# Substitutions in a minibinder against a NifU domain protein

Target, a NIF system FeS cluster assembly NifU C-terminal domain-containing protein from Desulfurococcaceae: MDKKPVEHVRRVAEKAIEIYNRYRSPEAIAELVDFKENGEEAVVAVRFSGSFCSTCGVRDWVEDYAYTLEELGYHAELVKYIEPEHGDNYRIGVFKIRIKGQENHSGDNQDARPT

Starting binder, 94 residues: MSEEEIMEYLRRLLEERIPEFMREFNPEGEEVEIEIDVRRVGDFVEIDLRRDGRRNIFRMDLNLELAEYRERALRLLRVFVQRYFYRRRRERRR

The two are predicted to dock like this:
């Protein structure tokens, strides 16, 4: 296997964007805006835009990205929630994805997902 | 179909599909009842999902085709079930 764990985690973060948008667009559309890692964890910033910003439970829509990463088999949590100063139609979530300890996740539930 | 018939169709569809989505996210877990209402509110069709005092309201535009109503309602149900499952997991981790 010639793939590095960091490159795999980046691809997982991008896949989670695709899955997020499949179920939540056009109400919320996610876009990966930054990715950093140190071999033990990755920190990703995601921008969420859409009409969901005018509803109740706005943070729920952002936190869903962490759940989407967990659906893909990665422990992830929302560590920073950023609101624009002027009520613009976006939010930024900063998420931490654990890289170390993911090497042995052989049983996953992704096979049960609708395609 | 009248608006009332569409909303009742959607309510029944969502009730029938909850177990499928619950099994998707928690195949070994308990079944959970989710209260579902579908109604017109102003210029929207609202799907109101409730469990354990938690409420999520999702909105769709009026005058969509039936197939589009069905597709969007099922996607939003999956969003709700995913949130419910992963929040319960986190609450149990103490």
């Amino acid at each position: 296997m010639d793939k590095k764990p960091v490159e795999h985690v980046r691809r997982v973060a991008e896949k989670a964007i695709e899955i997020y948008n499949r179920y939540r667009s056009p109400e919320a559309i996610a876009e990966l805006v930054d990715f950093k890692e140190n071999g033990e964890e990755a920190v990703v910033a995601v921008r969420f835009s859409g009409s969901f910003c005018s509803t109740c439970g706005v943070r729920d829509w952002v936190e869903d990205y962490a759940y989407t990463l967990e659906e893909l088999g990665y422990h992830a949590e929302l560590v920073k929630y950023i609101e624009p100063e002027h009520g613009d139609n976006y939010r930024i979530g900063v998420f931490k994805i654990r890289i170390k300890g993911q090497e042995n996740h052989s049983g996953d539930n992704q096979d049960a997902r609708p395609t | 179909m009248s608006e009332e018939e569409i909303m009742e169709y959607l309510r029944r569809l969502l009730e029938e599909r909850i177990p499928e989505f619950m099994r998707e996210f928690n195949p070994e877990g308990e079944e959970v009842e989710i209260e579902i209402d579908v109604r017109r509110v102003g210029d929207f069709v609202e799907i109101d999902l409730r469990r354990d005092g938690r409420r999520n309201i999702f909105r769709m535009d009026l005058n969509l085709e039936l197939a589009e109503y069905r597709e969007r309602a099922l996607r939003l149900l999956r969003v709700f079930v995913q949130r419910y499952f992963y929040r319960r997991r986190r609450e149990r981790r103490r």

The binder lays its second helix across two patches of the target. One runs from Y23 to E27. The other is a helical face where the acids D60, E63, D64, E70 and E71 surround the aromatic W61 and Y67. All structures and binding effects described here are computed, not measured.

## Round 1: V79D

Binder V79, in helix 2, packs against target R24. With aspartate there, the design is far inferior by the score, and no reliable pose emerges. Although aspartate could in principle pair with arginine, burying its charge in place of a nonpolar side chain probably costs too much.

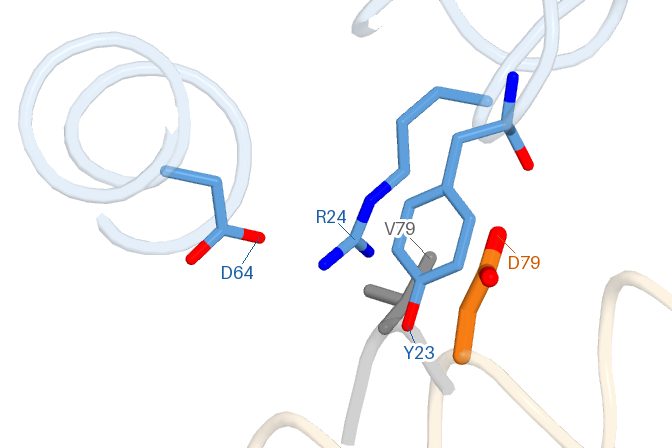
V79D beside target Y23, R24 and D64, with the old side chain gray, the new one orange and target residues blue. The close-ups each come from a single predicted structure, whose polar contacts are dashed; the description keeps to bonds found in a majority of the models.

## Round 2: F25L

Binder F25, in helix 1, has no persistent contact with the target. The leucine variant is inferior by the score. L25 makes none either, though binder N56 and I57 gain hydrogen bonds to target C56 and T55. The contacts do not explain the drop.

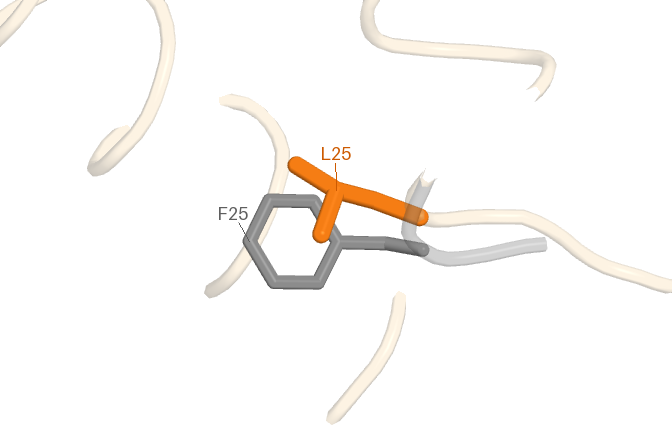
F25L, with the old binder overlaid on the new pose and no target residue near enough to draw.

## Round 3: E24D

Neighboring binder E24 also lacks a lasting target contact. Shortening it to aspartate leaves the score essentially level, and the starting design stays. D24 finds no partner, while binder R83 loses its packing on target D64. One acid seems to serve much like the other.

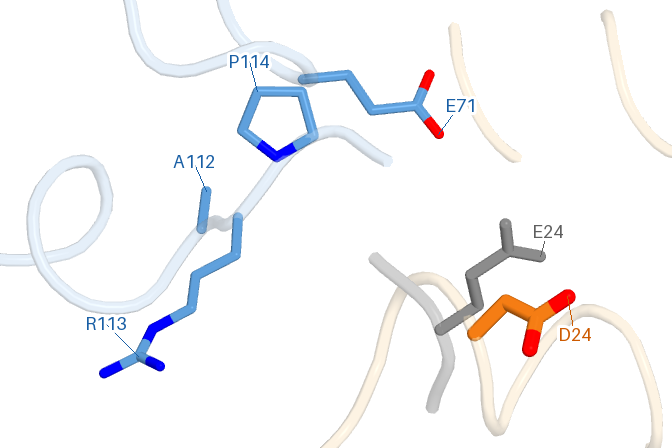
E24D with target E71, A112, R113 and P114.

## Round 4: R75A

In helix 2, binder R75 lies against target Y23 and hydrogen-bonds to the backbone of target S25. By the score, alanine is inferior. Both contacts disappear, likely because a methyl group can neither cover the ring nor donate a hydrogen bond.

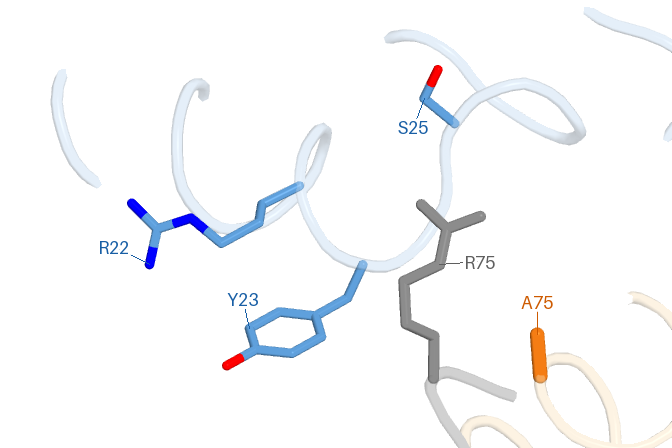
R75A with target R22, Y23 and S25.

## Round 5: E24G

This substitution removes the side chain of binder E24, which has no regular partner on the target. The result is superior by the score and becomes the running best. G24 gains no contact, and binder R83 stops packing on target D64, so the contacts offer no direct explanation. Removing a negative charge near an acidic target may help.

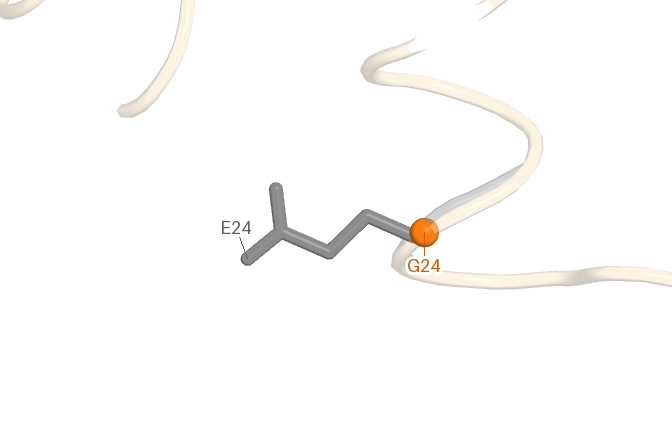
E24G, with the old binder overlaid on the new pose and no target residue in range.

## Round 6: R75W+R78Y

Binder R75 and R78 both rest on target Y23, and R78 forms a salt bridge with target E71. The aromatic pair proves far inferior by the score. The complex has no dependable pose. Rigid rings may fit poorly where flexible arginines did, and the salt bridge is no longer possible, but the two effects cannot be separated.

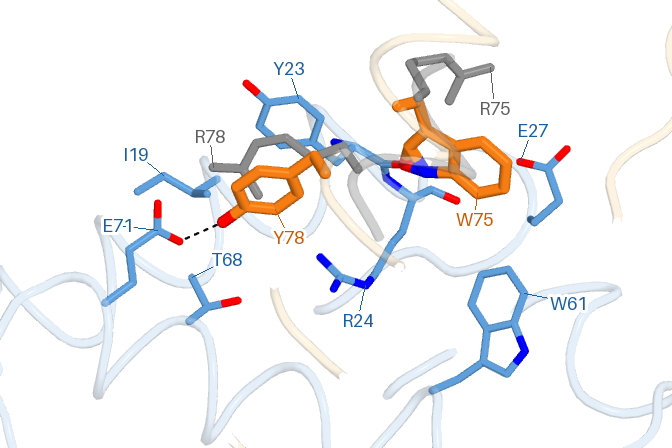
R75W+R78Y with target residues including Y23, R24, E27 and E71.

## Round 7: R72Y+R90S

These arginines sit far apart along helix 2. Binder R72 pairs with target E27, while binder R90 packs on target Y67, pairs with E70 and hydrogen-bonds to the A76 backbone. Replacing both gives a design far inferior by the score, with no trustworthy placement. Losing a charged anchor at each end is a plausible cause, though neither substitution is tested alone.

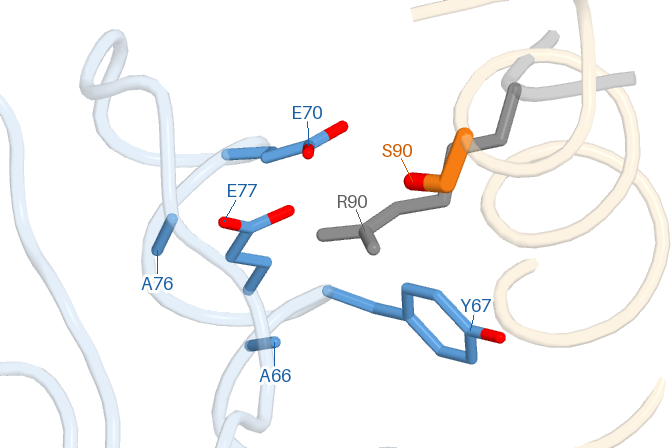
R90S, with the variant overlaid on the earlier pose, near target Y67, E70, A76 and E77.

## Round 8: R83G

Binder R83 packs on target D60 and Y67 and forms a salt bridge with D64. Glycine is inferior by the score, and by a wide margin. The binder no longer docks convincingly. Glycine removes both charge and packing from the middle of the interface, and may also loosen the helix.

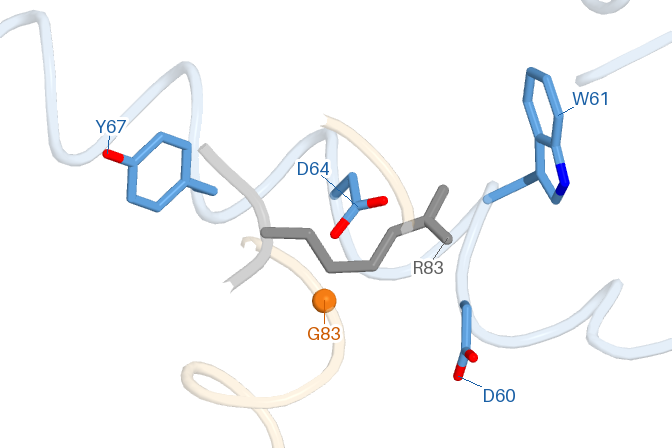
R83G with target D60, W61, D64 and Y67.

## Round 9: Q82M+Y86Q

Binder Q82 hydrogen-bonds to target R24, T68 and E71 and packs on Y67. One turn along, binder Y86 covers target Y67, E70 and E71. Together the substitutions are inferior by the score.

The pose shifts: M82 packs on target Y23, Q86 touches target Y67 and E71, and binder R75 and R78 leave target Y23. The lost hydrogen bonds and the lost ring could each contribute.

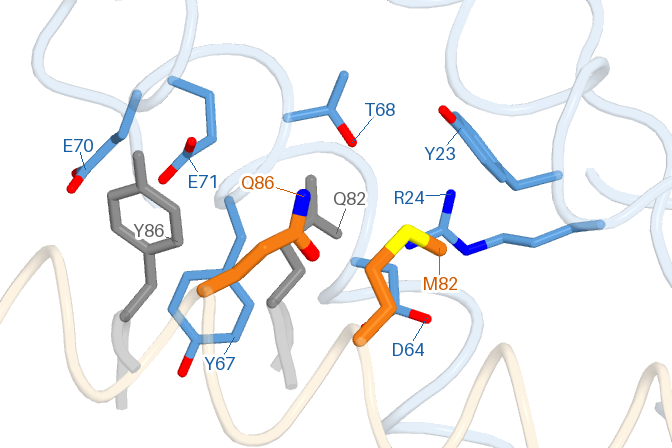
Q82M+Y86Q with target residues including Y23, R24, Y67, T68 and E71.

## Round 10: R90D+R92K

Binder R90 engages target Y67, E70 and the A76 backbone, whereas binder R92 has no consistent contact. The score rates this pair inferior. D90 only grazes target Y67, K92 finds no partner, and binder R54 loses its salt bridge to target D60. Reversing the charge near target E70 is the likelier cause, though it is not isolated.

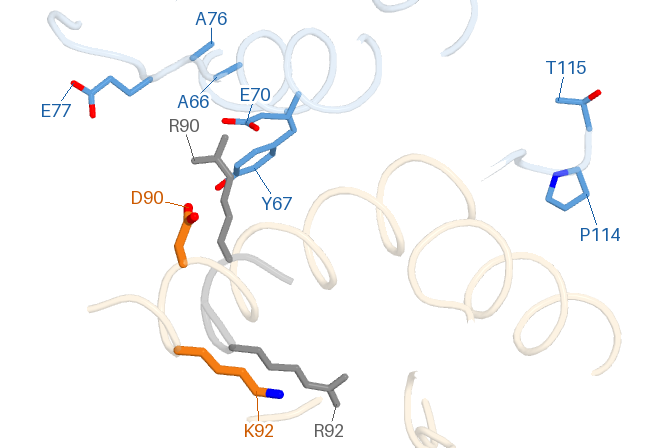
R90D+R92K with target residues including Y67, E70, A76 and E77.

## Round 11: Y86Q

Binder Y86, which lies over target Y67, E70 and E71, now changes alone. This variant is far inferior by the score. Q86 hydrogen-bonds to target R24 and still touches Y67 and E71, but the binder shifts, losing the links from its R72 to target E27 and its R75 to target Y23. The broad ring probably helps seat the helix. Why the penalty is smaller alongside Q82M is unclear.

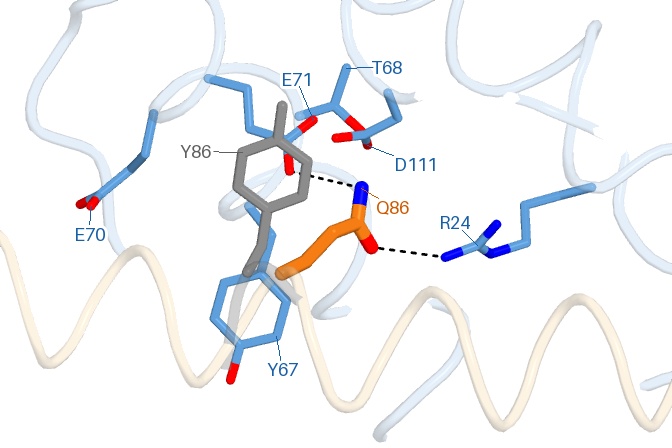
Y86Q with target residues including R24, Y67, E70 and E71.

## Round 12: D52G+R59P

Binder D52 sits in a loop with no stable target contact, and binder R59, in strand 3, just brushes target E27, S54 and T55. Superior by the score, this design becomes the running best, carrying E24G with it.

P59 packs on target T55 and W61. Binder F44, I57 and R72 gain packing on target S51, T55 and P26, respectively. Proline's compact ring may let the sheet settle closer, while G52, still without contacts, may ease the loop and removes another acid. Neither can be credited alone.

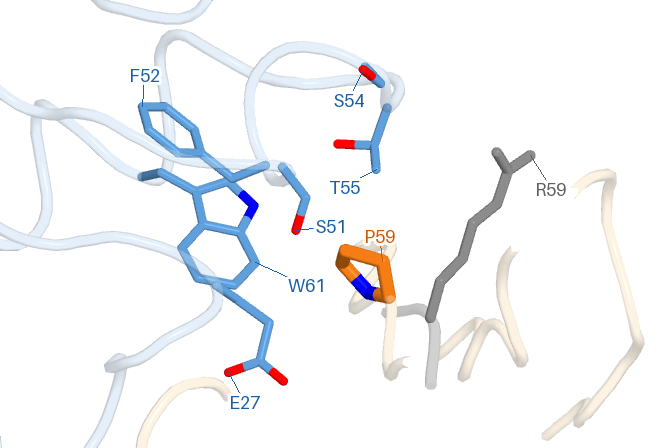
R59P with target E27, S51, F52, S54, T55 and W61.

## Round 13: R17E+Q82M

Binder R17, in helix 1, makes no sustained target contact, while binder Q82 hydrogen-bonds to target R24, T68 and E71. The combination comes out inferior by the score. E17 has no partner, and M82 retains only the packing on target Y67. Methionine's inability to replace the amide's bonds is a likely factor.

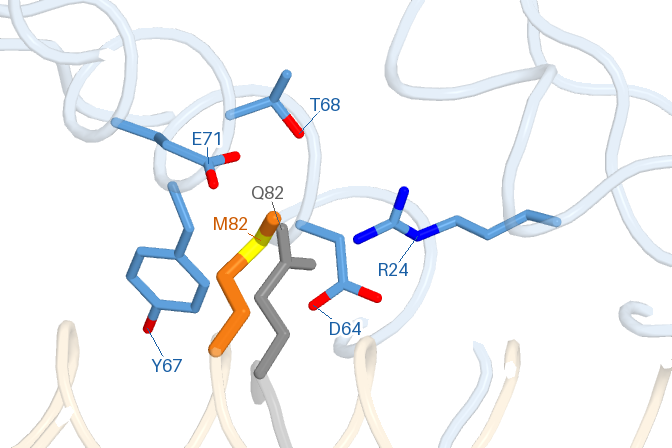
Q82M with target R24, D64, Y67, T68 and E71.

## Round 14: Q82M

Here binder Q82, with its hydrogen bonds to target R24, T68 and E71, is the only residue replaced. By the score, methionine alone is inferior. It makes only faint contact with target R24, D64, Y67 and T68, and binder R72 comes off target P26. This polar site appears to favor an amide, which both donates and accepts hydrogen bonds.

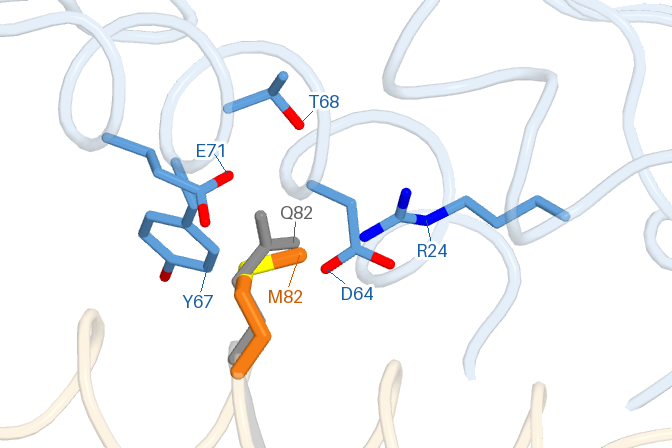
Q82M alone, among target R24, D64, Y67, T68 and E71.

## Round 15: G24E

Binder G24, which has no steady contact, returns to glutamate. The reversion is inferior by the score. E24 now lies close to target E71, and binder R54 and I57 lose their contacts with target D60 and T55. Repulsion between acids would fit both glycine's advantage and the earlier tie between glutamate and aspartate.

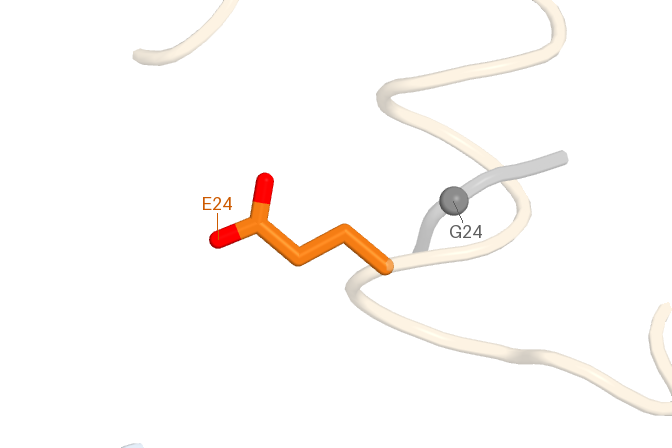
G24E, with no target residue near enough to draw.

## Round 16: N56F+F58Y

In strand 3, binder N56 skims target D60 and binder F58 packs on target W61. The score marks the double substitution as inferior. Both new rings touch target W61, and Y58 hydrogen-bonds to target E27, but binder F44, I57 and P59 lose packing on target S51, T55 and W61, respectively. The added bulk may displace the sheet.

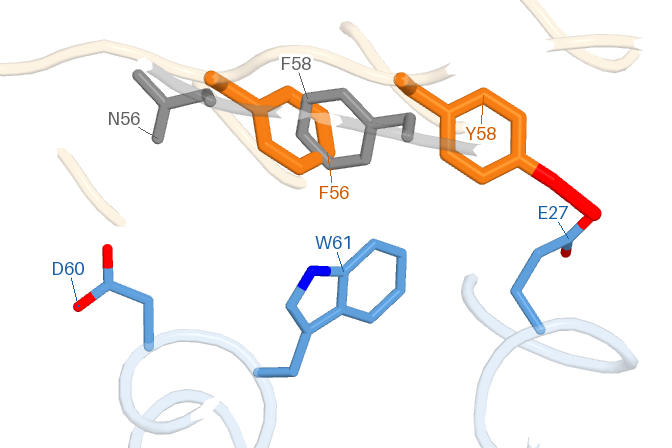
N56F+F58Y with target E27, D60 and W61.

## Round 17: L62G+Y86Q

Binder L62 is a loop residue without a lasting target contact, and binder Y86 covers target Y67, E70 and E71. The variant is far inferior by the score, and its pose is uncertain. Y86Q already carried a large penalty alone, so it may account for this one. The effect of L62G is unknown.

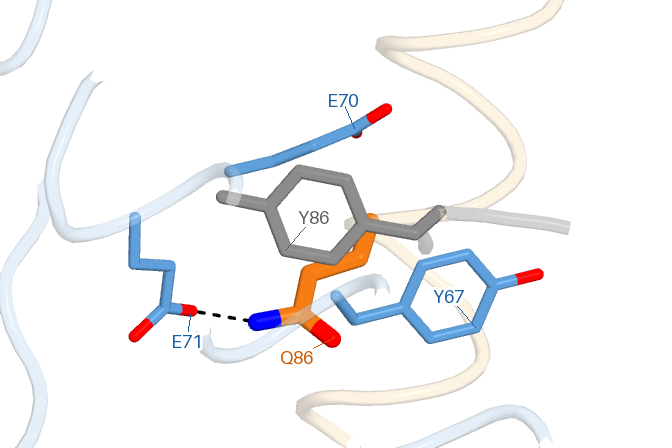
Y86Q with target Y67, E70 and E71.

## Round 18: R51A

Binder R51, in strand 2, has no steady hold on the target. Alanine leaves the design far inferior by the score. A51 makes no contact either, yet binder F44, I57 and P59 lose packing on target S51, T55 and W61, respectively. The effect looks indirect: R51 may support the sheet or add useful positive charge.

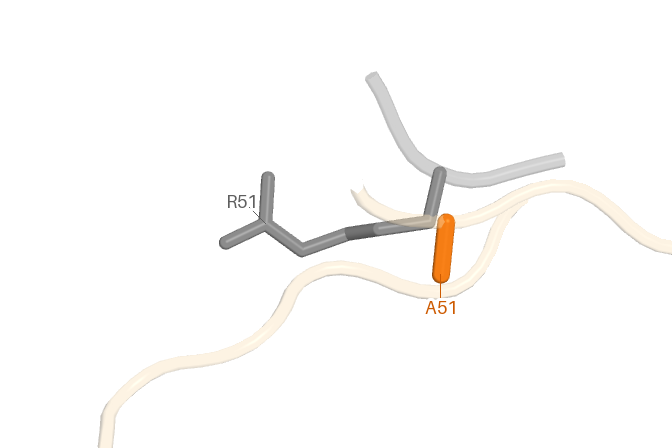
R51A, with the old binder overlaid on the new pose and no target residue in range.

## Round 19: N56D

Binder N56 lightly touches target D60. Aspartate is about even with it by the score, so the running best stays. D56 puts a like charge near target D60, and binder R54 loses its salt bridge there, while binder R87 gains packing on target Y67. These changes may offset each other.

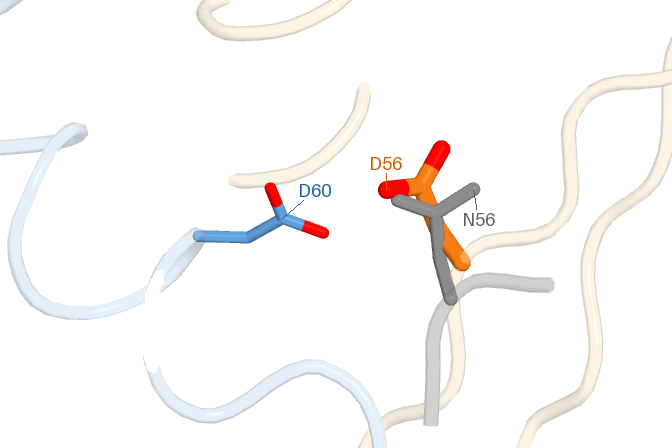
N56D beside target D60.

## What this target wants from a binder

The best design, from round 12, carries E24G+D52G+R59P. It is far superior to the start by the score, and its interface is predicted with confidence.

Final binder: MSEEEIMEYLRRLLEERIPEFMRGFNPEGEEVEIEIDVRRVGDFVEIDLRRGGRRNIFPMDLNLELAEYRERALRLLRVFVQRYFYRRRRERRR

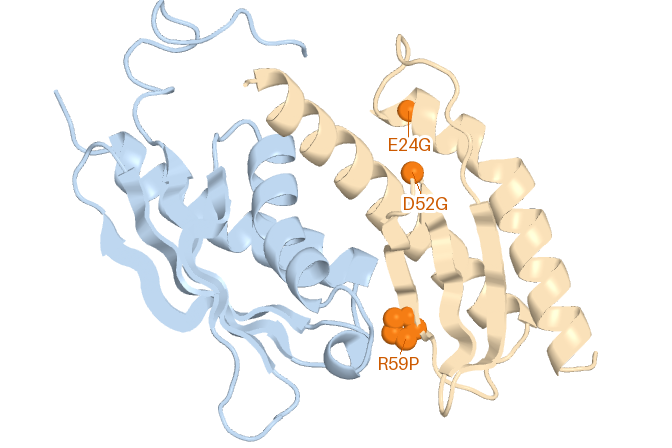
The final complex, with the target pale blue, the binder pale orange and side chains that differ from the start as orange spheres.

The predictions favor an arginine-rich helix 2 against this acidic site. Binder R72 pairs with target E27, R78 with E71, R83 with D64, R87 with D60 and E63, and R90 and R93 with E70, while binder R75 covers target Y23. Only R75 and R83 are tested singly, and both lose from being cut short.

Between those charges, the predictions favor a small nonpolar residue at binder position 79, a hydrogen-bonding amide at 82 and an aromatic ring at 86 over target Y67. In the sheet, they favor keeping binder I57, F58 and P59 against target T55 and W61. Glycine is preferred at binder 24 and accompanies P59 at 52.

They disfavor acids at binder 24, 79 and probably 90, although one is tolerated at 56. They also disfavor paired aromatic substitutions at 75 and 78 or at 56 and 58. Finally, they argue for keeping binder F25 and R51, whose replacement weakens predicted binding even though neither holds a steady target contact when tested.